# Editing a minibinder against a Hyphomicrobiales transcriptional regulator

A lone tryptophan stands out in the binding site on this target, a transcriptional regulator from Hyphomicrobiales. The site also includes several phenylalanines and basic residues.

The target sequence, possibly one domain of the protein, is: MDDELRDFLRHSLRSVWNIELLLLLSRHQGRAWTAGDLVRELRASDLVVSQGVEGLQQAGLIIAGTDGSYRYSPVTPDLDRLVQQLERVYRERPSTVTKALFSSPTDKLSTFADAFRLKKD

The starting design is a helical minibinder of 79 residues: GDAELLIKLVESLLSIDDDDIHKVPESFMRQMERVIRRLAKENAGNEKAKEVLLEFAYIMYVYFRKDNEEVREFIQELQ

Predicted structure:
């Protein structure tokens, strides 16, 4: 996997859920999806979808319509090229993509460990 | 506890070469499922914990290449 795709994964996407959300939208270019449609199609939670669409908008990969729906709309051709590369790598070698997301255990595993310290007796 | 165990299981899974992933026994997957279910019960109503557990469930899906429907049913159960 080249360094540009690795940086895209780590800085713009940062989770497997965001990858799944992005690729769903990119496979159906021109289709607008409500948050509820995305929850149903991904079998995800409202939280996962709401955080995912926010992150993908900030990364310039999707846009929200006036009706509150979302669609694939990368702001540059370079972003679109990266998404197409990601689709191929994720389909062919999904573990390589996952390892890139977790290659800094302090970033991911530290966050996960902190999440469970919020549980108090 | 279970959170520490799950992190160790994920670290072990991530250390396996892509070419060797098919050699991971199903019993390892079942252990991860059991730990994730226990943590989900222990953290019912904690949305941040749920998000973390769903991420680990998806890692399990990626590594075991299970039928998407089975994994999606497990993930839906955790929601």
């Amino acid at each position: 996997m080249d360094d540009e795709l690795r940086d895209f994964l780590r800085h713009s996407l940062r989770s497997v859920w965001n990858i799944e959300l992005l690729l769903l939208l990119s496979r159906h270019q021109g289709r607008a999806w409500t948050a509820g449609d995305l929850v149903r199609e991904l079998r995800a939670s409202d939280l996962v979808v709401s955080q995912g669409v926010e992150g993908l908008q900030q990364a310039g990969l999707i846009i929200a319509g006036t009706d509150g729906s979302y669609r694939y709309s990368p702001v540059t051709p370079d972003l679109d090229r990266l998404v197409q590369q990601l689709e191929r790598v994720y389909r062919e070698r999904p573990s390589t993509v996952t390892k890139a997301l977790f290659s800094s255990p302090t970033d991911k595993l530290s966050t996960f460990a902190d999440a469970f310290r919020l549980k108090k007796d | 506890g279970d959170a520490e165990l799950l992190i160790k299981l994920v670290e072990s899974l991530l250390s396996i070469d892509d070419d060797d992933i098919h050699k991971v026994p199903e019993s390892f997957m079942r252990q991860m499922e059991r730990v994730i279910r226990r943590l989900a019960k222990e953290n019912a109503g904690n949305e941040k914990a749920k998000e973390v557990l769903l991420e680990f469930a998806y890692i399990m899906y990626v590594y075991f290449r299970k039928d998407n429907e089975e994994v999606r049913e497990f993930i839906q159960e955790l929601q």

All structures, and all verdicts on whether an edit strengthens, weakens or preserves binding, are computed rather than measured. Each step starts from the best design so far and is compared with it. Target residues are labelled as such; all others belong to the binder.

## Step 1: K66→R

K66→R is expected to leave binding about the same and is not kept. The loop lysine has no steady contact with the target, and the arginine cannot be placed reliably.

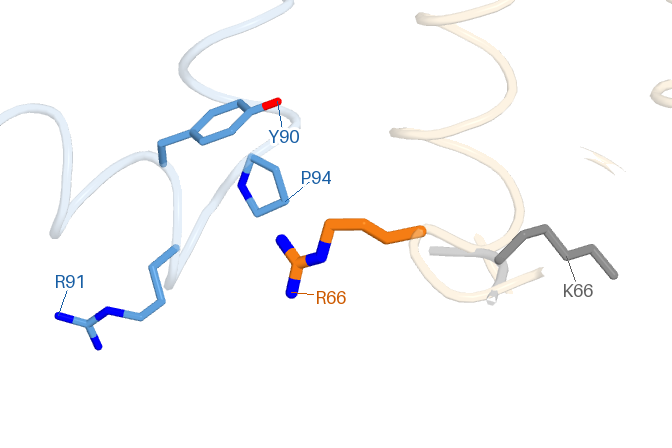
K66→R with target Y90, R91 and P94; close-ups show the old side chain in gray, the new one in orange and target residues in blue. Each close-up shows one of several predicted models, with close polar atoms joined by dashes; only those that persist from model to model count as bonds in the text.

## Step 2: D18→E and E73→D

With D18→E and E73→D, predicted binding is essentially unchanged, so neither stays. In helix 2, D18 forms hydrogen bonds with target S95 and T96 and a salt bridge with target K99. Of these, the longer glutamate keeps only the bond to target S95. In helix 5, position 73 loses a glancing contact with target R43. A new hydrogen bond from Y63 to target T98 may offset the losses.

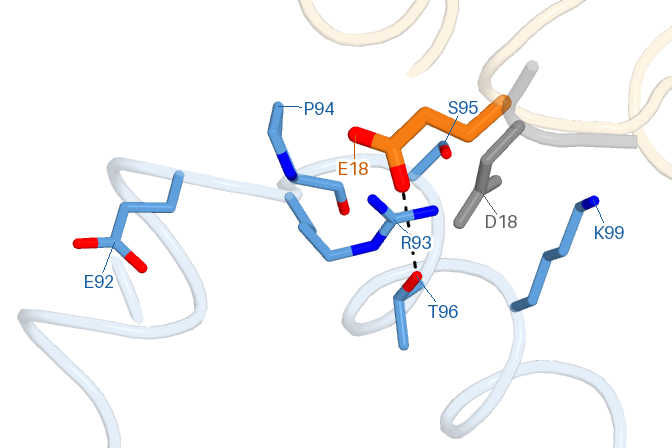
D18→E with target R93, S95, T96 and K99.

## Step 3: Y61→R

Y61→R gives a binder of similar expected strength and is set aside. The tyrosine, in helix 4, only grazes target E20, and the arginine's placement is too uncertain to interpret.

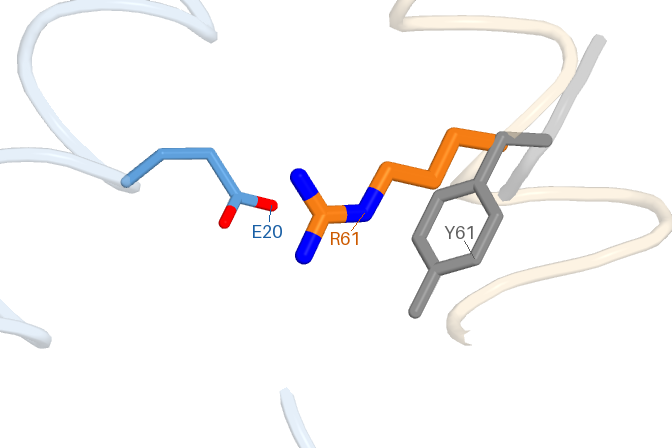
Y61→R with target E20.

## Step 4: I16→M and F56→M

Together, I16→M and F56→M make little predicted difference and are dropped. Loop residue 16 bonds to target K99 through its backbone with either side chain. In helix 4, M56 retains the phenylalanine's contacts with target F102 and F112 but loses target L109, suggesting that a flexible nonpolar chain can stand in for the ring.

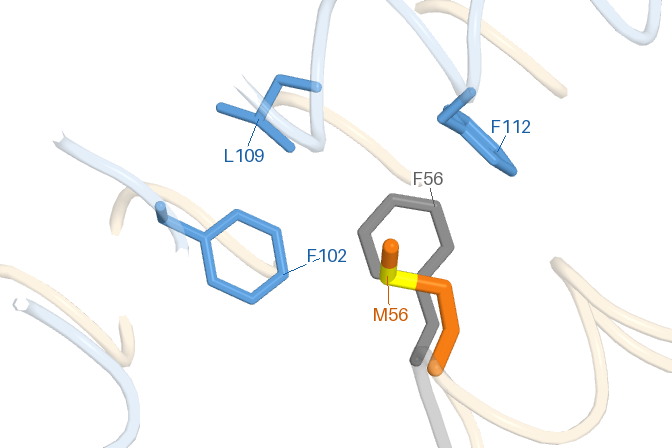
F56→M with target F102, L109 and F112.

## Step 5: Y58→K and I59→N

The design with Y58→K and I59→N is expected to be a weaker binder and is discarded. From helix 4, Y58 rests against target V16, W17 and E20, and I59 against target T98 and F102. The variant has no dependable pose, but charged or polar groups plausibly suit these largely nonpolar patches poorly.

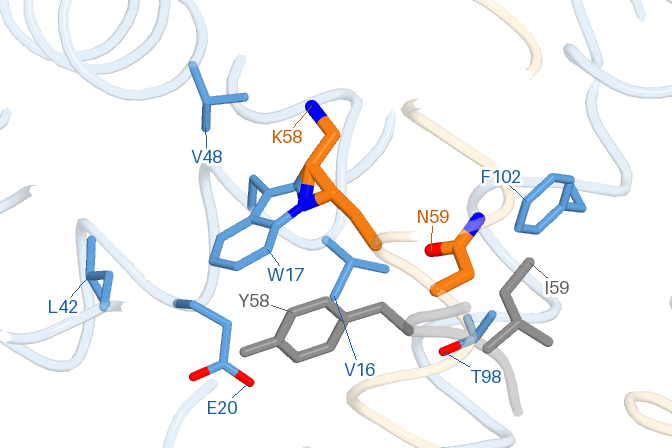
Y58→K and I59→N with target V16, W17, E20, T98 and F102.

## Step 6: Y58→A and I75→V

Y58→A and I75→V are expected to make a stronger binder, and both carry forward. A58 still touches target V16 and W17 but no longer target E20, while V75 in helix 5 keeps the contact with target W17. New hydrogen bonds join the L54 backbone to target W17, E51 to target Q51, and D18 to the backbone of target T96. Smaller side chains may let the helices settle around the tryptophan, though neither edit is tested alone.

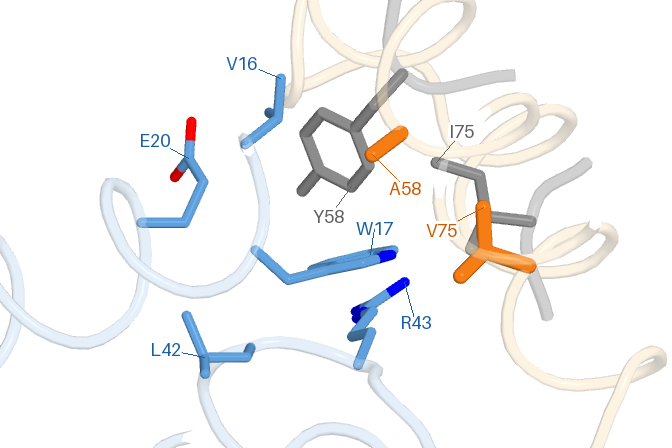
Y58→A and I75→V with target V16, W17, E20, L42 and R43.

## Step 7: I16→V and Q79→N

Expected binding holds level with I16→V and Q79→N, and neither is adopted. Both loop positions keep their roles: the backbone of residue 16 bonds to target S95, its partner in the best design so far, and residue 79 lies against target S45.

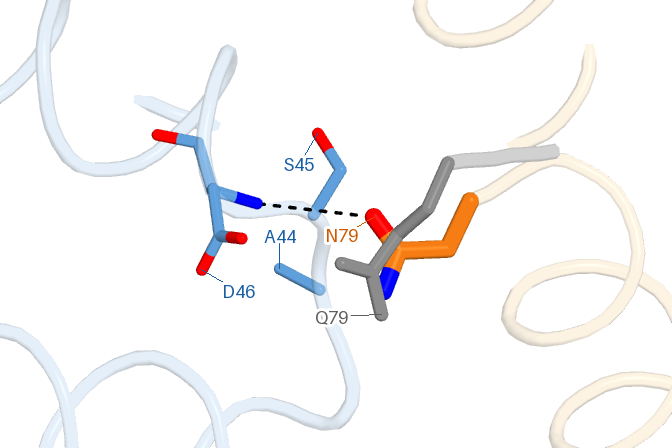
Q79→N with target A44, S45 and D46.

## Step 8: Y61→R

With Y61→R, the design is now expected to be a far stronger binder, and the edit is kept. The tyrosine merely brushes target E20 and L42, whereas the arginine lies against target W17 and donates a hydrogen bond to the backbone of target L42. Its flat, positively charged tip suits both an aromatic ring and a carbonyl. The same edit is neutral in step 3, so the smaller residues at 58 and 75 may have made room for it.

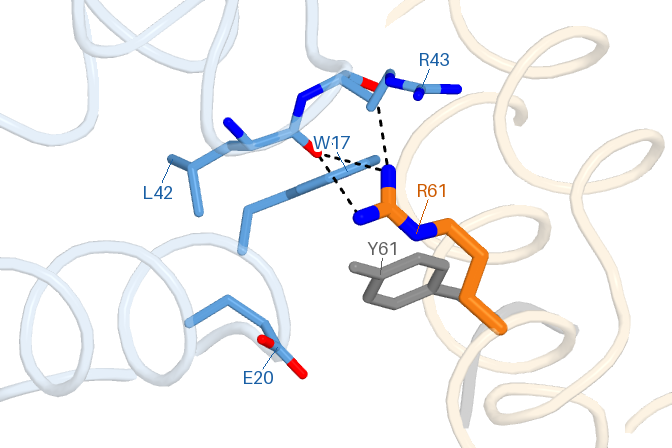
Y61→R with target W17, E20, L42 and R43.

## Step 9: L53→F and E55→Y

L53→F and E55→Y yield what is expected to be a far weaker binder, so both are dropped. In helix 4, L53 contacts target F116, while E55 meets target S15, F102 and F112 and bonds to the backbone of target V16. Two bulky rings may crowd this face, but the variant cannot be positioned well enough to tell.

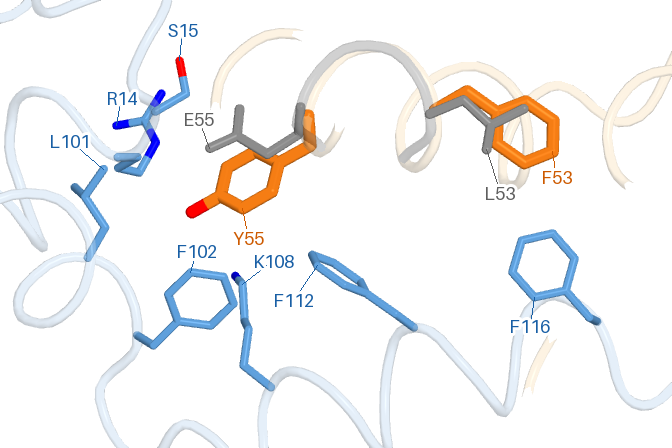
L53→F and E55→Y with target S15, F102, K108, F112 and F116.

## Step 10: K50→R and I59→L

After K50→R and I59→L, a stronger binder is expected, and both helix 4 edits stay. R50 skims target L47, where the lysine has no lasting contact. L59 covers target T98 and F102 as isoleucine does, while target T98 gains a contact with V62 and a hydrogen bond from Y63. Leucine's different branching may help these neighbours settle, but the credit belongs to the pair.

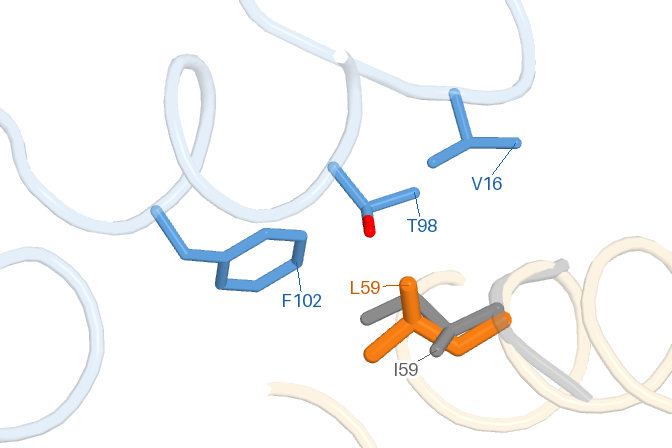
I59→L with target V16, T98 and F102.

## Step 11: Y63→K and K66→R

Combining Y63→K with K66→R is expected to give a much weaker binder; neither is kept. Y63, in helix 4, touches and hydrogen-bonds to target S95 and T98, but lysine reaches only the serine. D18 also loses its bonds to target T96. Position 66 stays off the interface, and K66→R alone is neutral in step 1, which points to the lost tyrosine.

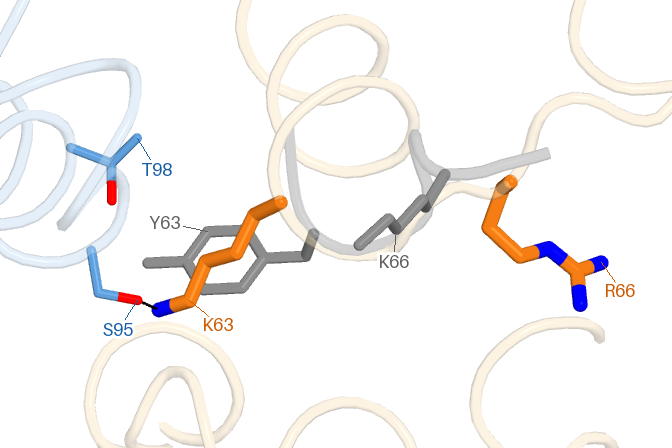
Y63→K and K66→R with target S95 and T98.

## Step 12: A57→L and Y63→K

The variant with A57→L and Y63→K is also expected to be a far weaker binder and is rejected. Position 57 in helix 4 has no steady target contact either way. K63 again misses target T98, and D18 again lets go of target T96. The repeated pattern implicates Y63→K without isolating it.

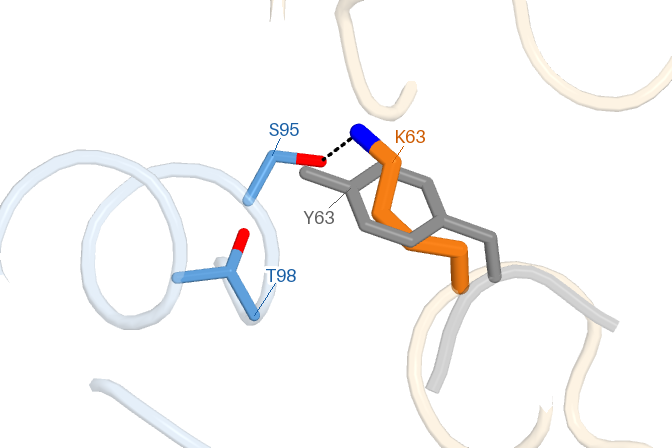
Y63→K with target S95 and T98.

## Step 13: E4→Y and L39→I

E4→Y and L39→I leave predicted strength much as it is and are not retained. Position 4 in helix 1 makes no lasting target contact before or after. In helix 3, isoleucine meets target F116 just as leucine does, a conservative nonpolar swap.

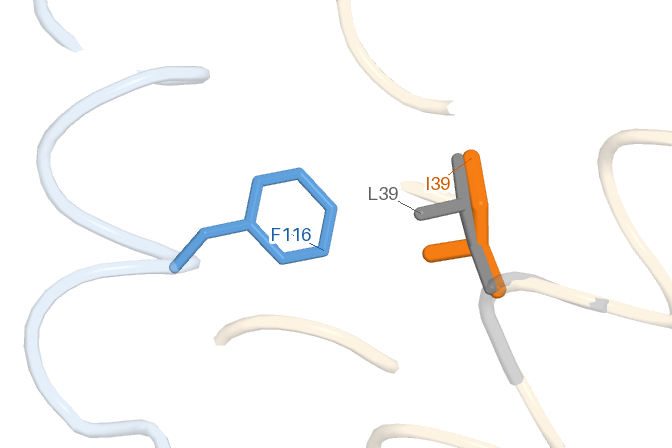
L39→I with target F116.

## Step 14: E47→F and E55→N

With E47→F and E55→N, both in helix 4, a much weaker binder is expected, and the pair is discarded. E55 sits against target S15 and F112 and forms a salt bridge with target K108. The shorter, neutral asparagine only grazes target S15 and W17. Position 47 loses just a faint contact with target L47, so position 55 is the likelier cause.

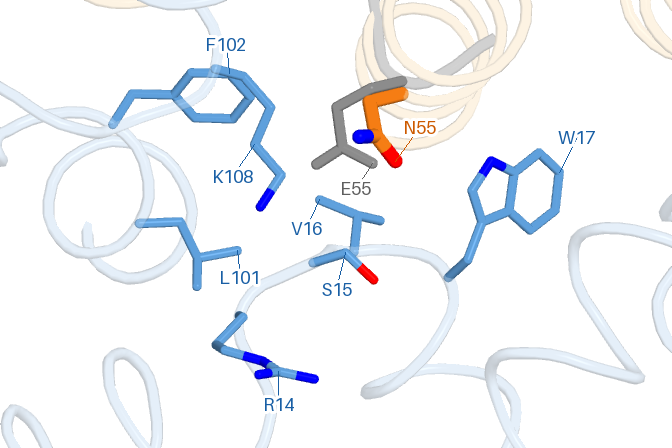
E55→N with target S15, W17 and K108.

## Step 15: F56→Y and E69→K

F56→Y and E69→K are expected to produce a far weaker binder and are dropped. F56 nestles among target F102, L109 and F112, whereas tyrosine scarcely reaches the first of these, perhaps because its hydroxyl is costly to bury. In helix 5, reversing the charge at 69 removes a salt bridge with target R43. Either loss could be responsible.

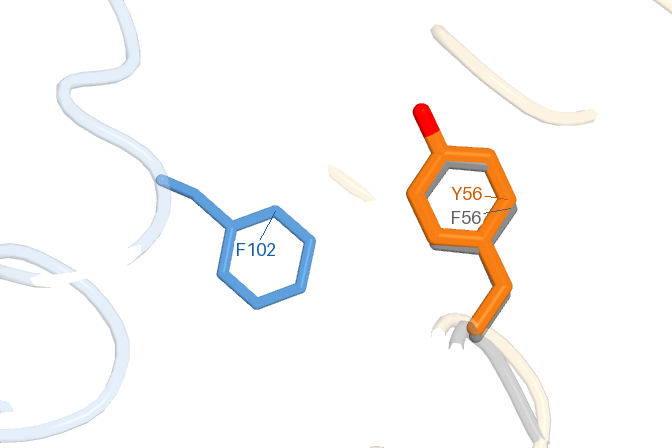
F56→Y with target F102, the old binder laid onto the new pose.

## Step 16: A58→L and Q79→Y

The design carrying A58→L and Q79→Y is expected to be a much weaker binder, so neither edit stays. A58 fits against target V16 and W17, while Q79 hydrogen-bonds to target S45 and the backbone of target R43. Added bulk could disturb either spot, but without a trustworthy pose the contacts cannot settle the cause.

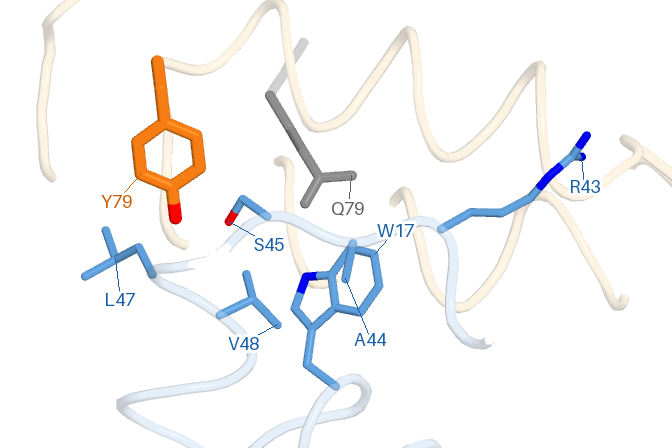
Q79→Y with target R43, A44 and S45, the variant laid onto the earlier design's pose.

## The resulting design: K50→R, Y58→A, I59→L, Y61→R and I75→V

The best design overall comes from step 10 and includes the edits of steps 6 and 8. It is expected to be a far stronger binder than the start, and its interface is predicted with confidence.

Its sequence is: GDAELLIKLVESLLSIDDDDIHKVPESFMRQMERVIRRLAKENAGNEKAREVLLEFAALMRVYFRKDNEEVREFVQELQ

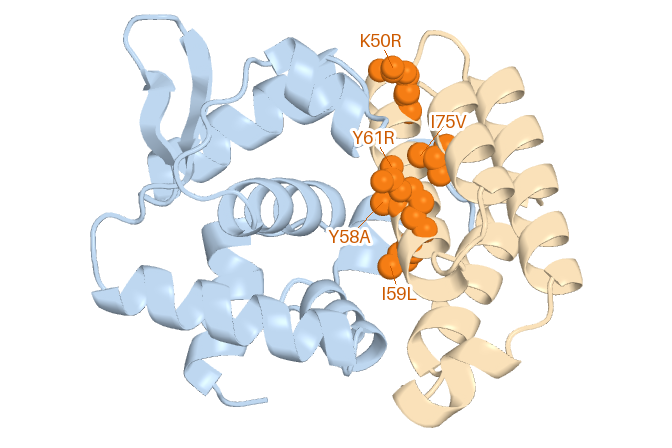
The whole final complex, with the target pale blue, the binder pale orange and side chains that differ from the start as orange spheres.

## What this target wants from a binder

Around target W17, the predictions favor small nonpolar residues at 58 and 75, together with arginine at 61, which helps only once that pair is present. Target F102, L109, F112 and F116 call for nonpolar partners, supplied by L39, V52, L53, F56 and L59, with isoleucine tolerated at 39 and methionine at 56.

The favored polar contacts come from tyrosine at 63 for target S95 and T98, an acidic residue at 18 near target S95, and glutamates at 55 and 69 facing target K108 and R43.

Although the evidence comes from paired edits, the predictions argue against lysine at 63 or 69, tyrosine at 56 or 79, phenylalanine at 53, asparagine at 59, lysine or leucine at 58, and asparagine or tyrosine at 55.